# A nanobody against a TERF1-interacting nuclear factor 2 N-terminal domain protein

The surface covered by this nanobody was mostly helical, with a short loop at one edge, and it mixed lysines and arginines with aliphatic and aromatic side chains. It belonged to a TERF1-interacting nuclear factor 2 N-terminal domain-containing protein from Eupercaria, and the sequence used may represent just one domain.

Target sequence: MMEVQQDESRMTSAVDASVWPDVDPRPLGLEDPWRLRVAAARVFSIVKNRDVGRFERAVGFLEATHRLLPGLVASIKHMKITFGLKTLSQREMFLMRKNHLDFKTLAQALAMNKDKLEYYVANQMEEQYGERYAQKVEDRLLHYLQELEAALPGD

Starting nanobody, 122 residues: QVQLQESGGGLVQPGGSLRLSCSASGSTFSSYSMGWYRQALGKQRELVANIDSKGSTYYIDSVKGRFTISRDNAKNMVYLQMNSLKPEDTAVYFCNAEDERTPVISLEDEYWGQGTQVTVSS

The two are predicted to dock like this:
Amino acid sequence: MMEVQQDESRMTSAVDASVWPDVDPRPLGLEDPWRLRVAAARVFSIVKNRDVGRFERAVGFLEATHRLLPGLVASIKHMKITFGLKTLSQREMFLMRKNHLDFKTLAQALAMNKDKLEYYVANQMEEQYGERYAQKVEDRLLHYLQELEAALPGD
Amino acid sequence: QVQLQESGGGLVQPGGSLRLSCSASGSTFSSYSMGWYRQALGKQRELVANIDSKGSTYYIDSVKGRFTISRDNAKNMVYLQMNSLKPEDTAVYFCNAEDERTPVISLEDEYWGQGTQVTVSS
Repeated sequence: MMEVQQDESRMTSAVDASVWPDVDPRPLGLEDPWRLRVAAARVFSIVKNRDVGRFERAVGFLEATHRLLPGLVASIKHMKITFGLKTLSQREMFLMRKNHLDFKTLAQALAMNKDKLEYYVANQMEEQYGERYAQKVEDRLLHYLQELEAALPGD
Repeated sequence: QVQLQESGGGLVQPGGSLRLSCSASGSTFSSYSMGWYRQALGKQRELVANIDSKGSTYYIDSVKGRFTISRDNAKNMVYLQMNSLKPEDTAVYFCNAEDERTPVISLEDEYWGQGTQVTVSS
């Protein structure tokens, strides 16, 4: 079910207030490539601006376009982008779950040195899922959206 | 960790054939999804063909029946046999490797070659 995005525009002062395209409840489809292009631009903006609260919308877009065009990119590339967006959107919850599992495993391996464990968790998590990771996810999303544009009917 | 090198590009007449090769250095080639992409002058890069670690293949519609992707895991090679070439196939062709062992994007799970030029002209 497509979600109405009326509240988004109050936080982005550059958006023309008379243009609210998200009141259309119809599902995305290849029969209306204009809506796909608009949605793609919005998804890229969400990710580029690190609006992580709306990353779920980007995931929904990727899932919808994968159903429409399952061969658009290699399956593994679609999976990795989706995983990256989900991880970034729920990073605090993901890190809490990962820390719990990693703590037990790491503590056993490092003989329960608490300072080393805390340093490892803090630095590994930021290095693995920080801004460098977010930029890589954004770059891969851009390539996906370019493939989508190439696959849409031209005018 | 992985370095990719393409070869086999060149100039060919319409209707001709070329075989592109991509050699991979590194210890885990068999776990990678391998693909060929192309970028024509002034255009965005596009997927041409892909072969996953299980040997399953995919082709874009414009090359189906003309191009064949294959891999040799013993030699760490992937190939693109291109037949019935058309001027529209003119582009720089890139080899791509994507690690299939994890869904996590990392700084070292994707690799690209330098590209090899394919020119189809009369």

All structures and mutational effects described here were computed, and none was measured. Residues are numbered sequentially along each chain, without an antibody numbering scheme.

At the start, the binder's CDR3 lay across two stretches of the target, Ile76 to Phe83 and Tyr133 to Arg140, while CDR2 reached the target loop at Gly71. Each round mutated the working design, meaning the best one so far, and was judged against it.

## CDR3 and the neighboring CDR2

Round 1 made Thr102Ser in CDR3, where the threonine had grazed the target's Ile76 and Lys80. The variant was predicted to bind more tightly and became the working design. The serine kept only a faint contact with Lys80, so the contacts did not explain the gain; losing the branched side chain may have let the loop settle more easily.

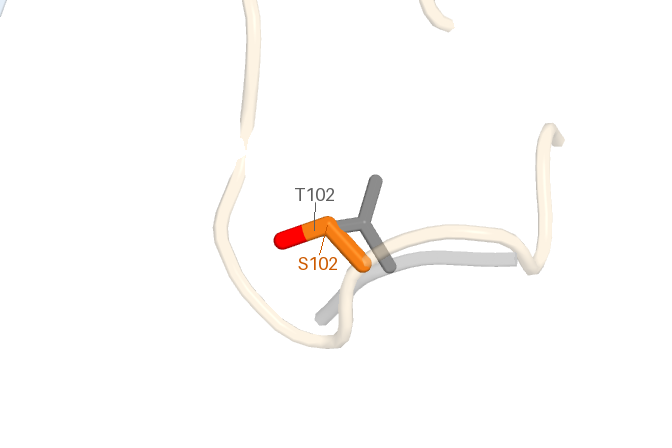
Thr102Ser, with no target residue close enough to draw; in the close-ups the old side chain is gray, the new one orange and target residues blue. Each close-up shows one of several predicted models, with close polar atoms joined by dashes; the text follows the consensus of the predictions, so the two can differ.

Round 2 combined Tyr58Arg/Glu98Asp/Glu100Asp/Ile105Met. In CDR2, Tyr58 had rested on the target's Gly71 and hydrogen-bonded to its backbone. In CDR3, Glu98 had lain against Ile76 and formed salt bridges with Lys77, Lys80 and Arg140, Glu100 by then had no steady partner, and Ile105 sat among Lys80, Tyr133, Lys136, Val137 and Arg140. The set was computed to be favorable, and all four mutations were carried forward.

Arg58 hydrogen-bonded to the backbone of Gly71 and Leu72 and leaned on Val73. Asp98 kept the salt bridges with a shorter side chain, and Asp100 brushed Ile76. Met105 occupied the same site as the isoleucine and added a backbone hydrogen bond to Tyr133. The pose also shifted: the binder's Leu107 met Tyr133 and its Glu110 met Lys136, while its Asn96 lost a hydrogen bond to Lys77. A flexible methionine plausibly suited a site lined by the aliphatic stems of basic residues, but no single mutation could be credited.

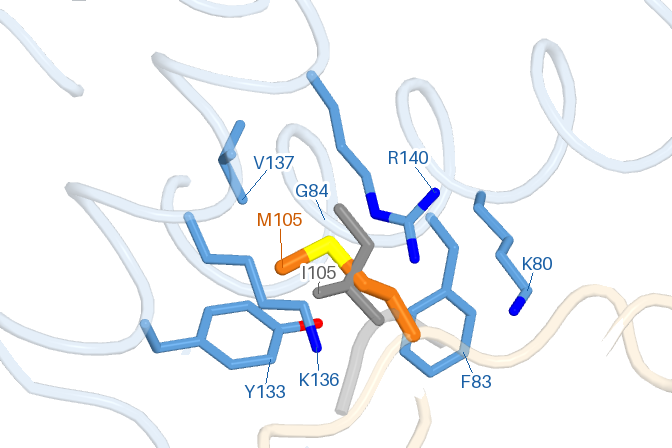
Ile105Met among the target's Lys80, Phe83, Tyr133, Lys136, Val137 and Arg140.

Round 3 introduced Asn50Tyr/Asp98Trp/Val104Tyr/Met105Tyr. Asn50 in CDR2 had been at the fringe of the target's Lys77 and Val104 against Phe83, while Asp98 and Met105 held the sites just described. Predicted binding was far weaker, and the set was dropped. The nanobody could not be placed reliably, leaving no new contacts to interpret. Removing the Asp98 charge and crowding the interface with aromatic rings were both plausible causes.

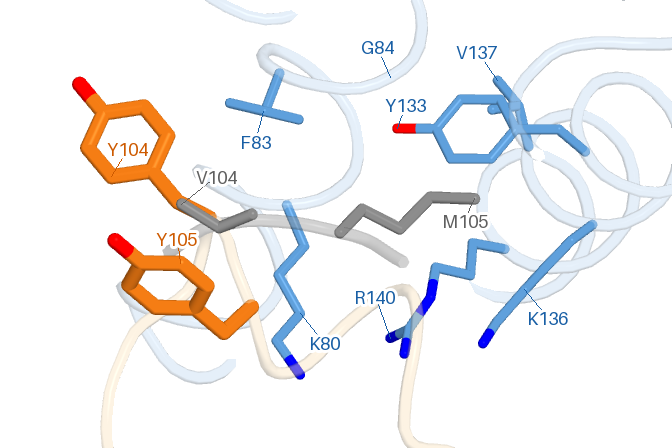
Met105Tyr and Val104Tyr laid onto the earlier pose, near the target's Lys80, Phe83, Tyr133 and Arg140.

In round 4, Asp100Lys reversed the charge of a CDR3 residue that had only skimmed the target's Ile76. This was computed to be strongly unfavorable, with no dependable binding geometry. So light a contact could hardly account for the loss. More likely, a positive charge was unwelcome near the target's lysines, where both glutamate and aspartate had been accommodated.

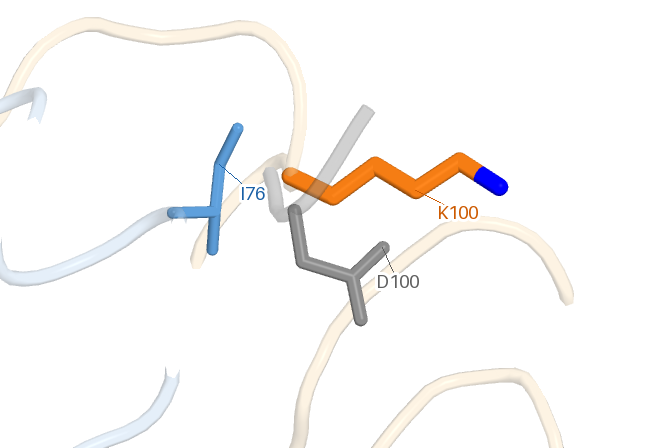
Asp100Lys laid onto the earlier pose, beside the target's Ile76.

Round 5 tried Asp98Thr/Ser102Val/Val104Ile/Ser106His, all in CDR3. Asp98 had bridged to the target's Lys77, Lys80 and Arg140, Ser102 had lightly touched Ile76 and Lys80, Val104 lay on Phe83, and Ser106 made a backbone hydrogen bond to Lys136. The variant was predicted to bind much more weakly, and its position on the target was uncertain. As in round 3, the acid at position 98 had gone, which made it a reasonable suspect, although neither round isolated it.

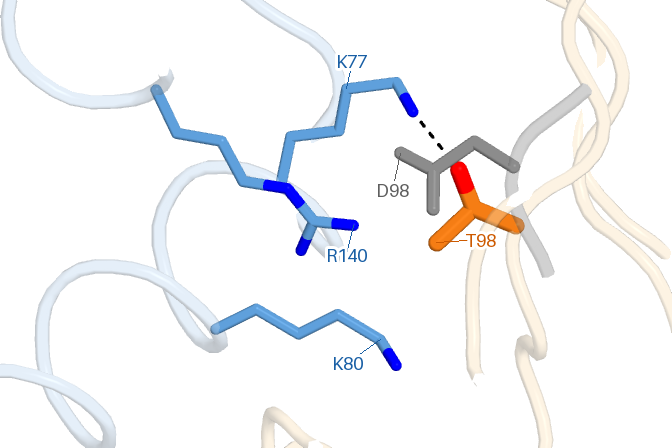
Asp98Thr with the target's Lys77, Lys80 and Arg140.

## Around the target's lysines and Arg140

Round 6 moved to CDR1 with Ser33Pro, at a residue in marginal contact with the target's Lys77. The mutation was computed to be highly unfavorable and left the pose unresolved. Proline removes a backbone NH and restricts the chain, so the damage may have been to the nanobody's own loop structure.

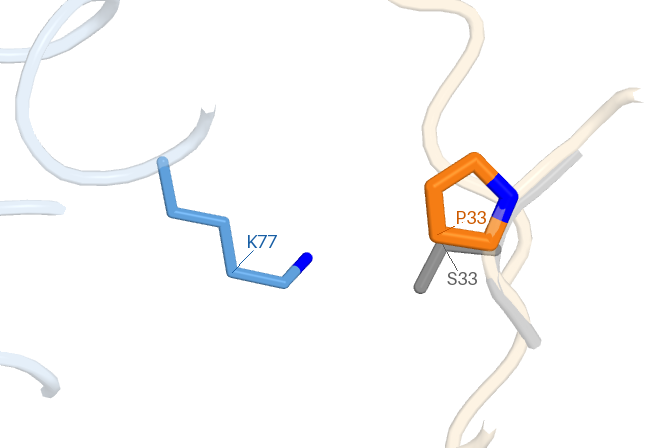
Ser33Pro laid onto the earlier pose, near the target's Lys77.

Round 7 made Glu110Gln in CDR3. The glutamate lay against the target's Lys136, and in the starting design it had formed salt bridges with Lys77 and Arg140. The amide version was predicted to bind far more weakly, and no credible complex emerged. Since glutamine is almost the same size, the lost charge was the likely reason: an acid can be attracted to a basic patch even without a steady salt bridge.

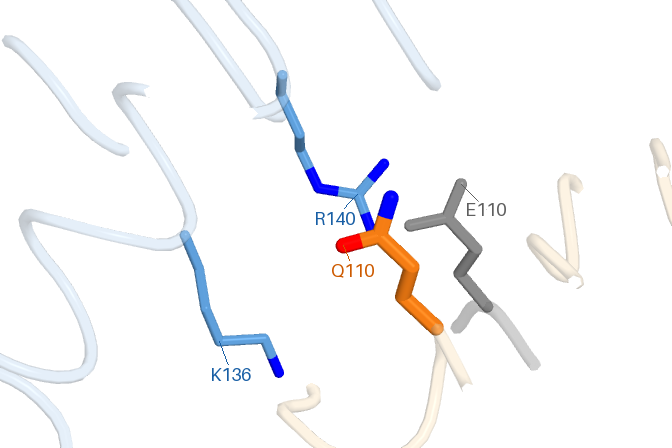
Glu110Gln beside the target's Lys136 and Arg140.

Round 8 applied the same chemistry next door with Asp109Asn, where the aspartate had been paired with the target's Lys80, Lys136 and Arg140. A large drop in predicted binding followed, again without a trustworthy pose. Asparagine can hydrogen-bond but cannot offset clustered positive charges, which suggested that this carboxylate helped anchor CDR3 across both stretches of the target.

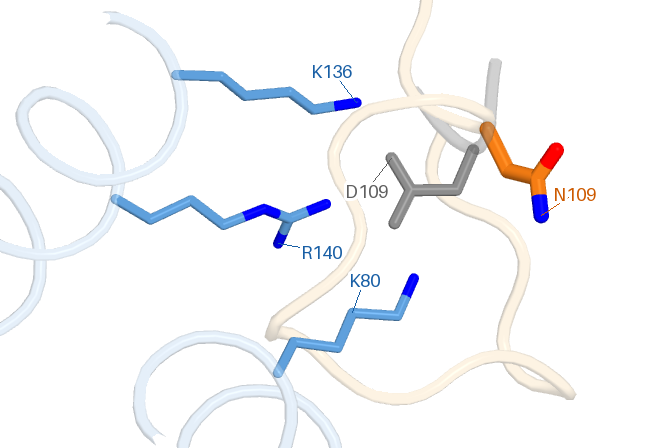
Asp109Asn with the target's Lys80, Lys136 and Arg140.

In round 9, Asn50Ser shortened the CDR2 residue that just reached the target's Lys77. Predicted binding was essentially unchanged, and the working design kept its asparagine. The serine had no persistent target contact, implying that the original one had contributed little.

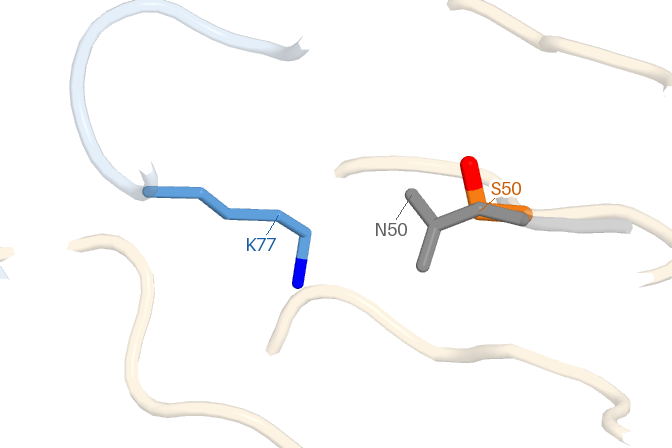
Asn50Ser near the target's Lys77.

## Along the CDR3 loop

Round 10 made Leu107Arg, replacing a side chain that had nestled against the target's Gln128, Arg132 and Tyr133. The computed effect was severely unfavorable, and the binder found no well-defined position. Arginine probably fitted the leucine's site poorly while also bringing positive charge toward Arg132 and Lys136.

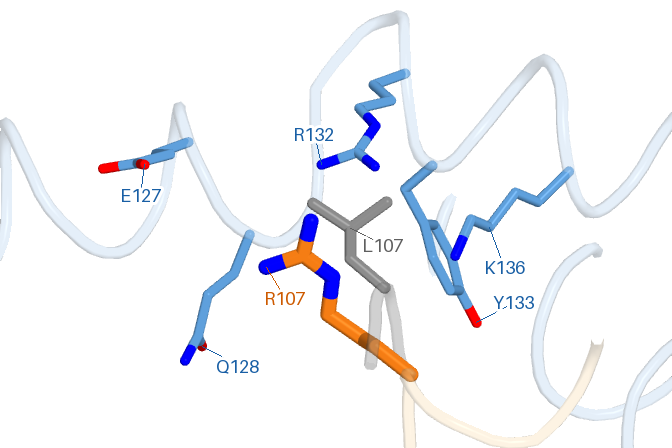
Leu107Arg with the target's Glu127, Gln128, Arg132, Tyr133 and Lys136.

Round 11 tested Pro103Gly, where the proline ring had sat against the target's Ile76 and Met79. The glycine variant was predicted to bind much more weakly and could not be docked with confidence. It presumably lost both a hydrophobic contact and a restraint that had helped hold CDR3 in shape.

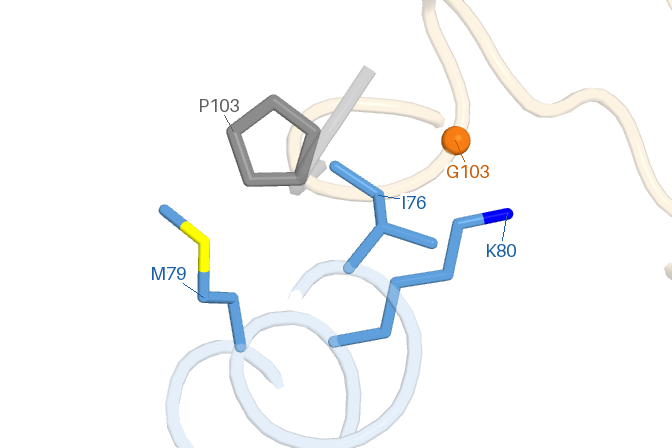
Pro103Gly laid onto the earlier pose, near the target's Ile76, Met79 and Lys80.

Round 12 made Asp99Tyr, at a residue that had engaged the target through a backbone hydrogen bond to Lys80. This was computed to be favorable, and Tyr99 joined the working design. The hydrogen bond persisted and the ring gained no target contact, so the benefit had no evident source at the interface. The tyrosine may have supported the loop's conformation. Unlike the acids at 109 and 110, this one had proved dispensable.

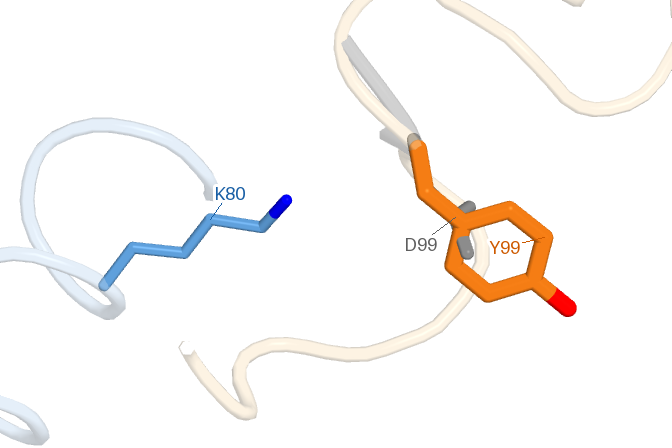
Asp99Tyr beside the target's Lys80.

Round 13 changed the same position with Tyr99Gln, starting from that backbone bond to Lys80. The variant was predicted to bind more weakly, so tyrosine stayed. Gln99 only grazed Lys80; elsewhere, the binder's Arg58 lost its hydrogen bond to Gly71, and its Glu110 lost a salt bridge it had been making with Arg140. Glutamine is also neutral, so the advantage of tyrosine seemed to involve more than removing a charge, perhaps the ring's effect on how the loop sat.

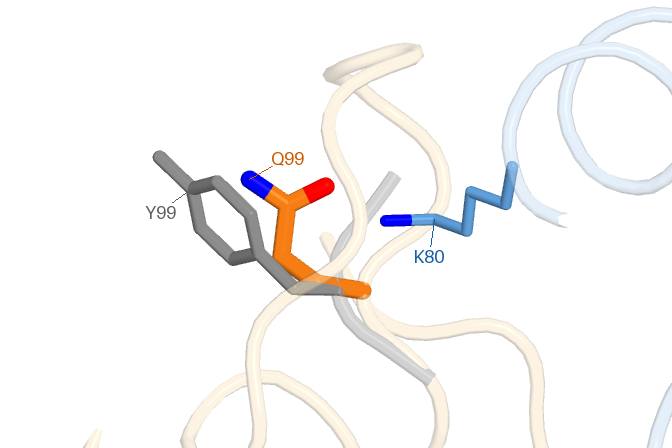
Tyr99Gln beside the target's Lys80.

In round 14, Leu107Ile moved the branch point of the side chain resting on the target's Gln128, Arg132 and Tyr133. The swap was computed to be unfavorable and was not kept. Ile107 retained Arg132 and Tyr133 but no longer reached Gln128. The binder's Ser102 and Val104 gained backbone hydrogen bonds to Lys80, but Asp98 lost its salt bridge to that lysine, and Ser106 and Asp109 lost their bonds to Lys136. A small difference in shape had apparently reseated the loop.

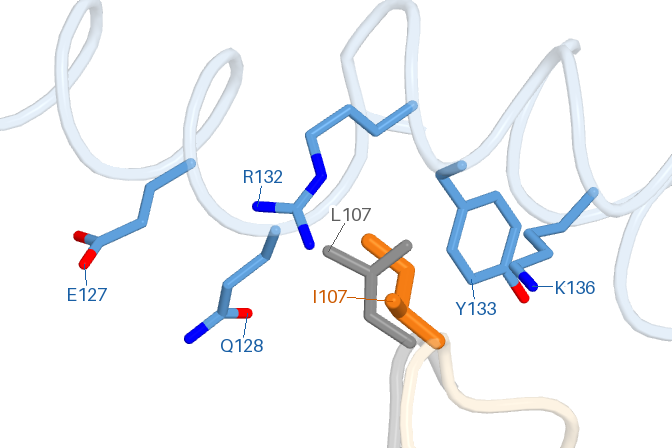
Leu107Ile with the target's Glu127, Gln128, Arg132, Tyr133 and Lys136.

Round 15 put an aromatic ring at the same site with Leu107Tyr, again replacing the leucine against Gln128, Arg132 and Tyr133. Binding was predicted to be far weaker. Tyr107 lay on Arg132 and Tyr133 and hydrogen-bonded to the Tyr133 backbone, but the Gln128 contact disappeared, as did the backbone bond from the binder's Met105 to Tyr133. New contacts elsewhere, including the binder's Pro103 with Phe83 and Glu110 with Lys77, did not compensate. Taken with arginine and isoleucine, this suggested a site that favored leucine's particular shape.

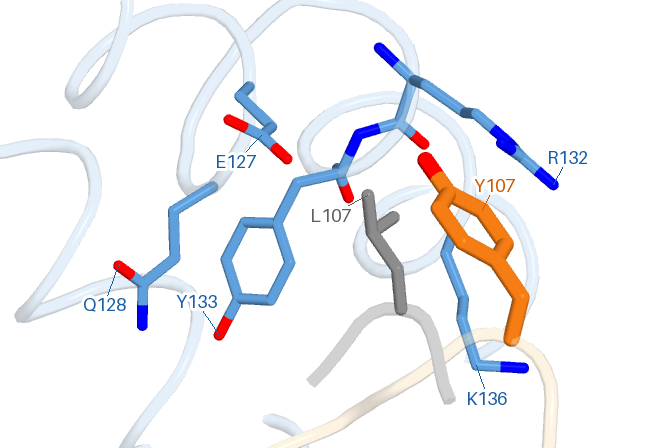
Leu107Tyr with the target's Glu127, Gln128, Arg132, Tyr133 and Lys136.

## The CDR2 edge

Round 16 made Asn50Leu, at the residue on the margin of the target's Lys77. The computed effect was about neutral, and asparagine was retained. Leucine did settle against Lys77, but the added contact brought no evident benefit. Together with the serine result, this pointed to a permissive, peripheral position.

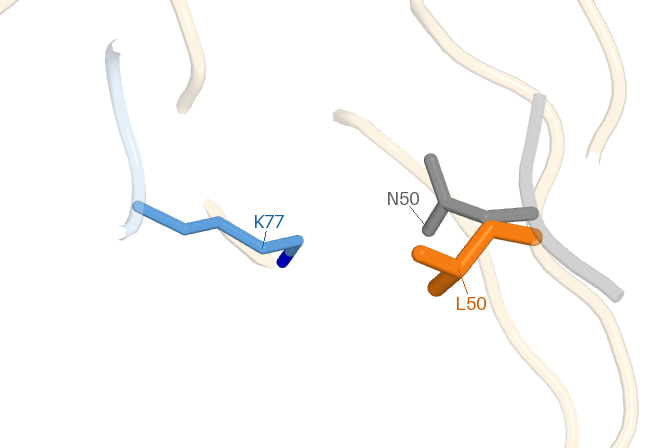
Asn50Leu beside the target's Lys77.

Round 17 restored the starting residue with Arg58Tyr, where the arginine had hydrogen-bonded to the backbone of the target's Gly71 and Leu72. The variant was predicted to bind about as tightly, and the working design stood. Tyr58 hydrogen-bonded to the target's Glu147 instead, perhaps trading one polar contact for another of similar value. This hinted that the gain in round 2 had come mainly from its CDR3 mutations.

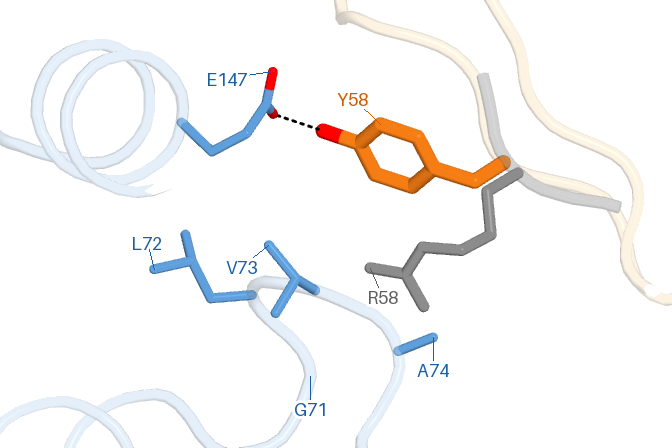
Arg58Tyr near the target's Gly71, Leu72, Val73 and Glu147.

## The complete interface

The best design overall came from round 12 and carried Tyr58Arg/Glu98Asp/Asp99Tyr/Glu100Asp/Thr102Ser/Ile105Met. It was predicted to bind far more tightly than the starting nanobody, although its modelled interface was only moderately confident.

Final nanobody: QVQLQESGGGLVQPGGSLRLSCSASGSTFSSYSMGWYRQALGKQRELVANIDSKGSTRYIDSVKGRFTISRDNAKNMVYLQMNSLKPEDTAVYFCNADYDRSPVMSLEDEYWGQGTQVTVSS

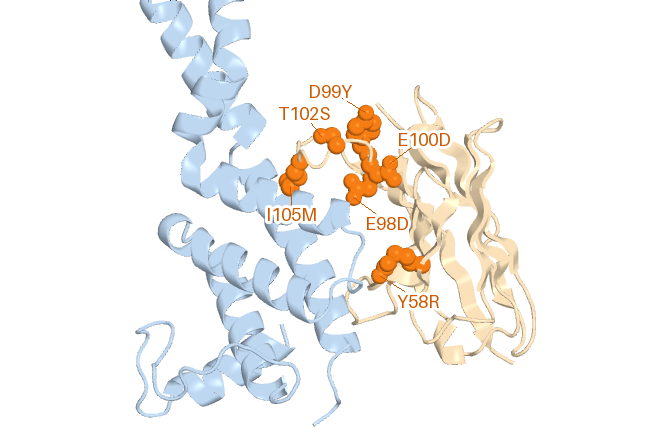
The final complex, with the target pale blue, the binder pale orange and the side chains that differ from the start as orange spheres.

For this target, the predictions favored a CDR3 that presented acids to the basic patch of Lys77, Lys80, Lys136 and Arg140. Single mutations supported carboxylates at binder positions 109 and 110. Asp98 was supported by its salt bridges, though it was never changed alone.

Around those charges, the models favored closely fitted hydrophobic side chains: Pro103 on the target's Met79, Val104 on Phe83, Met105 between Lys80 and the Tyr133 helix, and Leu107 against Gln128, Arg132 and Tyr133. The evidence was direct for 103 and 107, whereas 104 and 105 changed only in combinations. Tyrosine at 99 and serine at 102 were preferred for less clear reasons. Framework residues completed the interface, with Tyr37 and Trp112 on the target's His143 and Gln44 and Arg45 bonded to Gln146, but these went untested. Positions 50 and 58 in CDR2 allowed some latitude.

The predictions argued against neutralizing the acids at 109 or 110, placing positive charge at 100 or 107, reshaping Leu107, loosening the loop with glycine at 103, or putting proline at 33.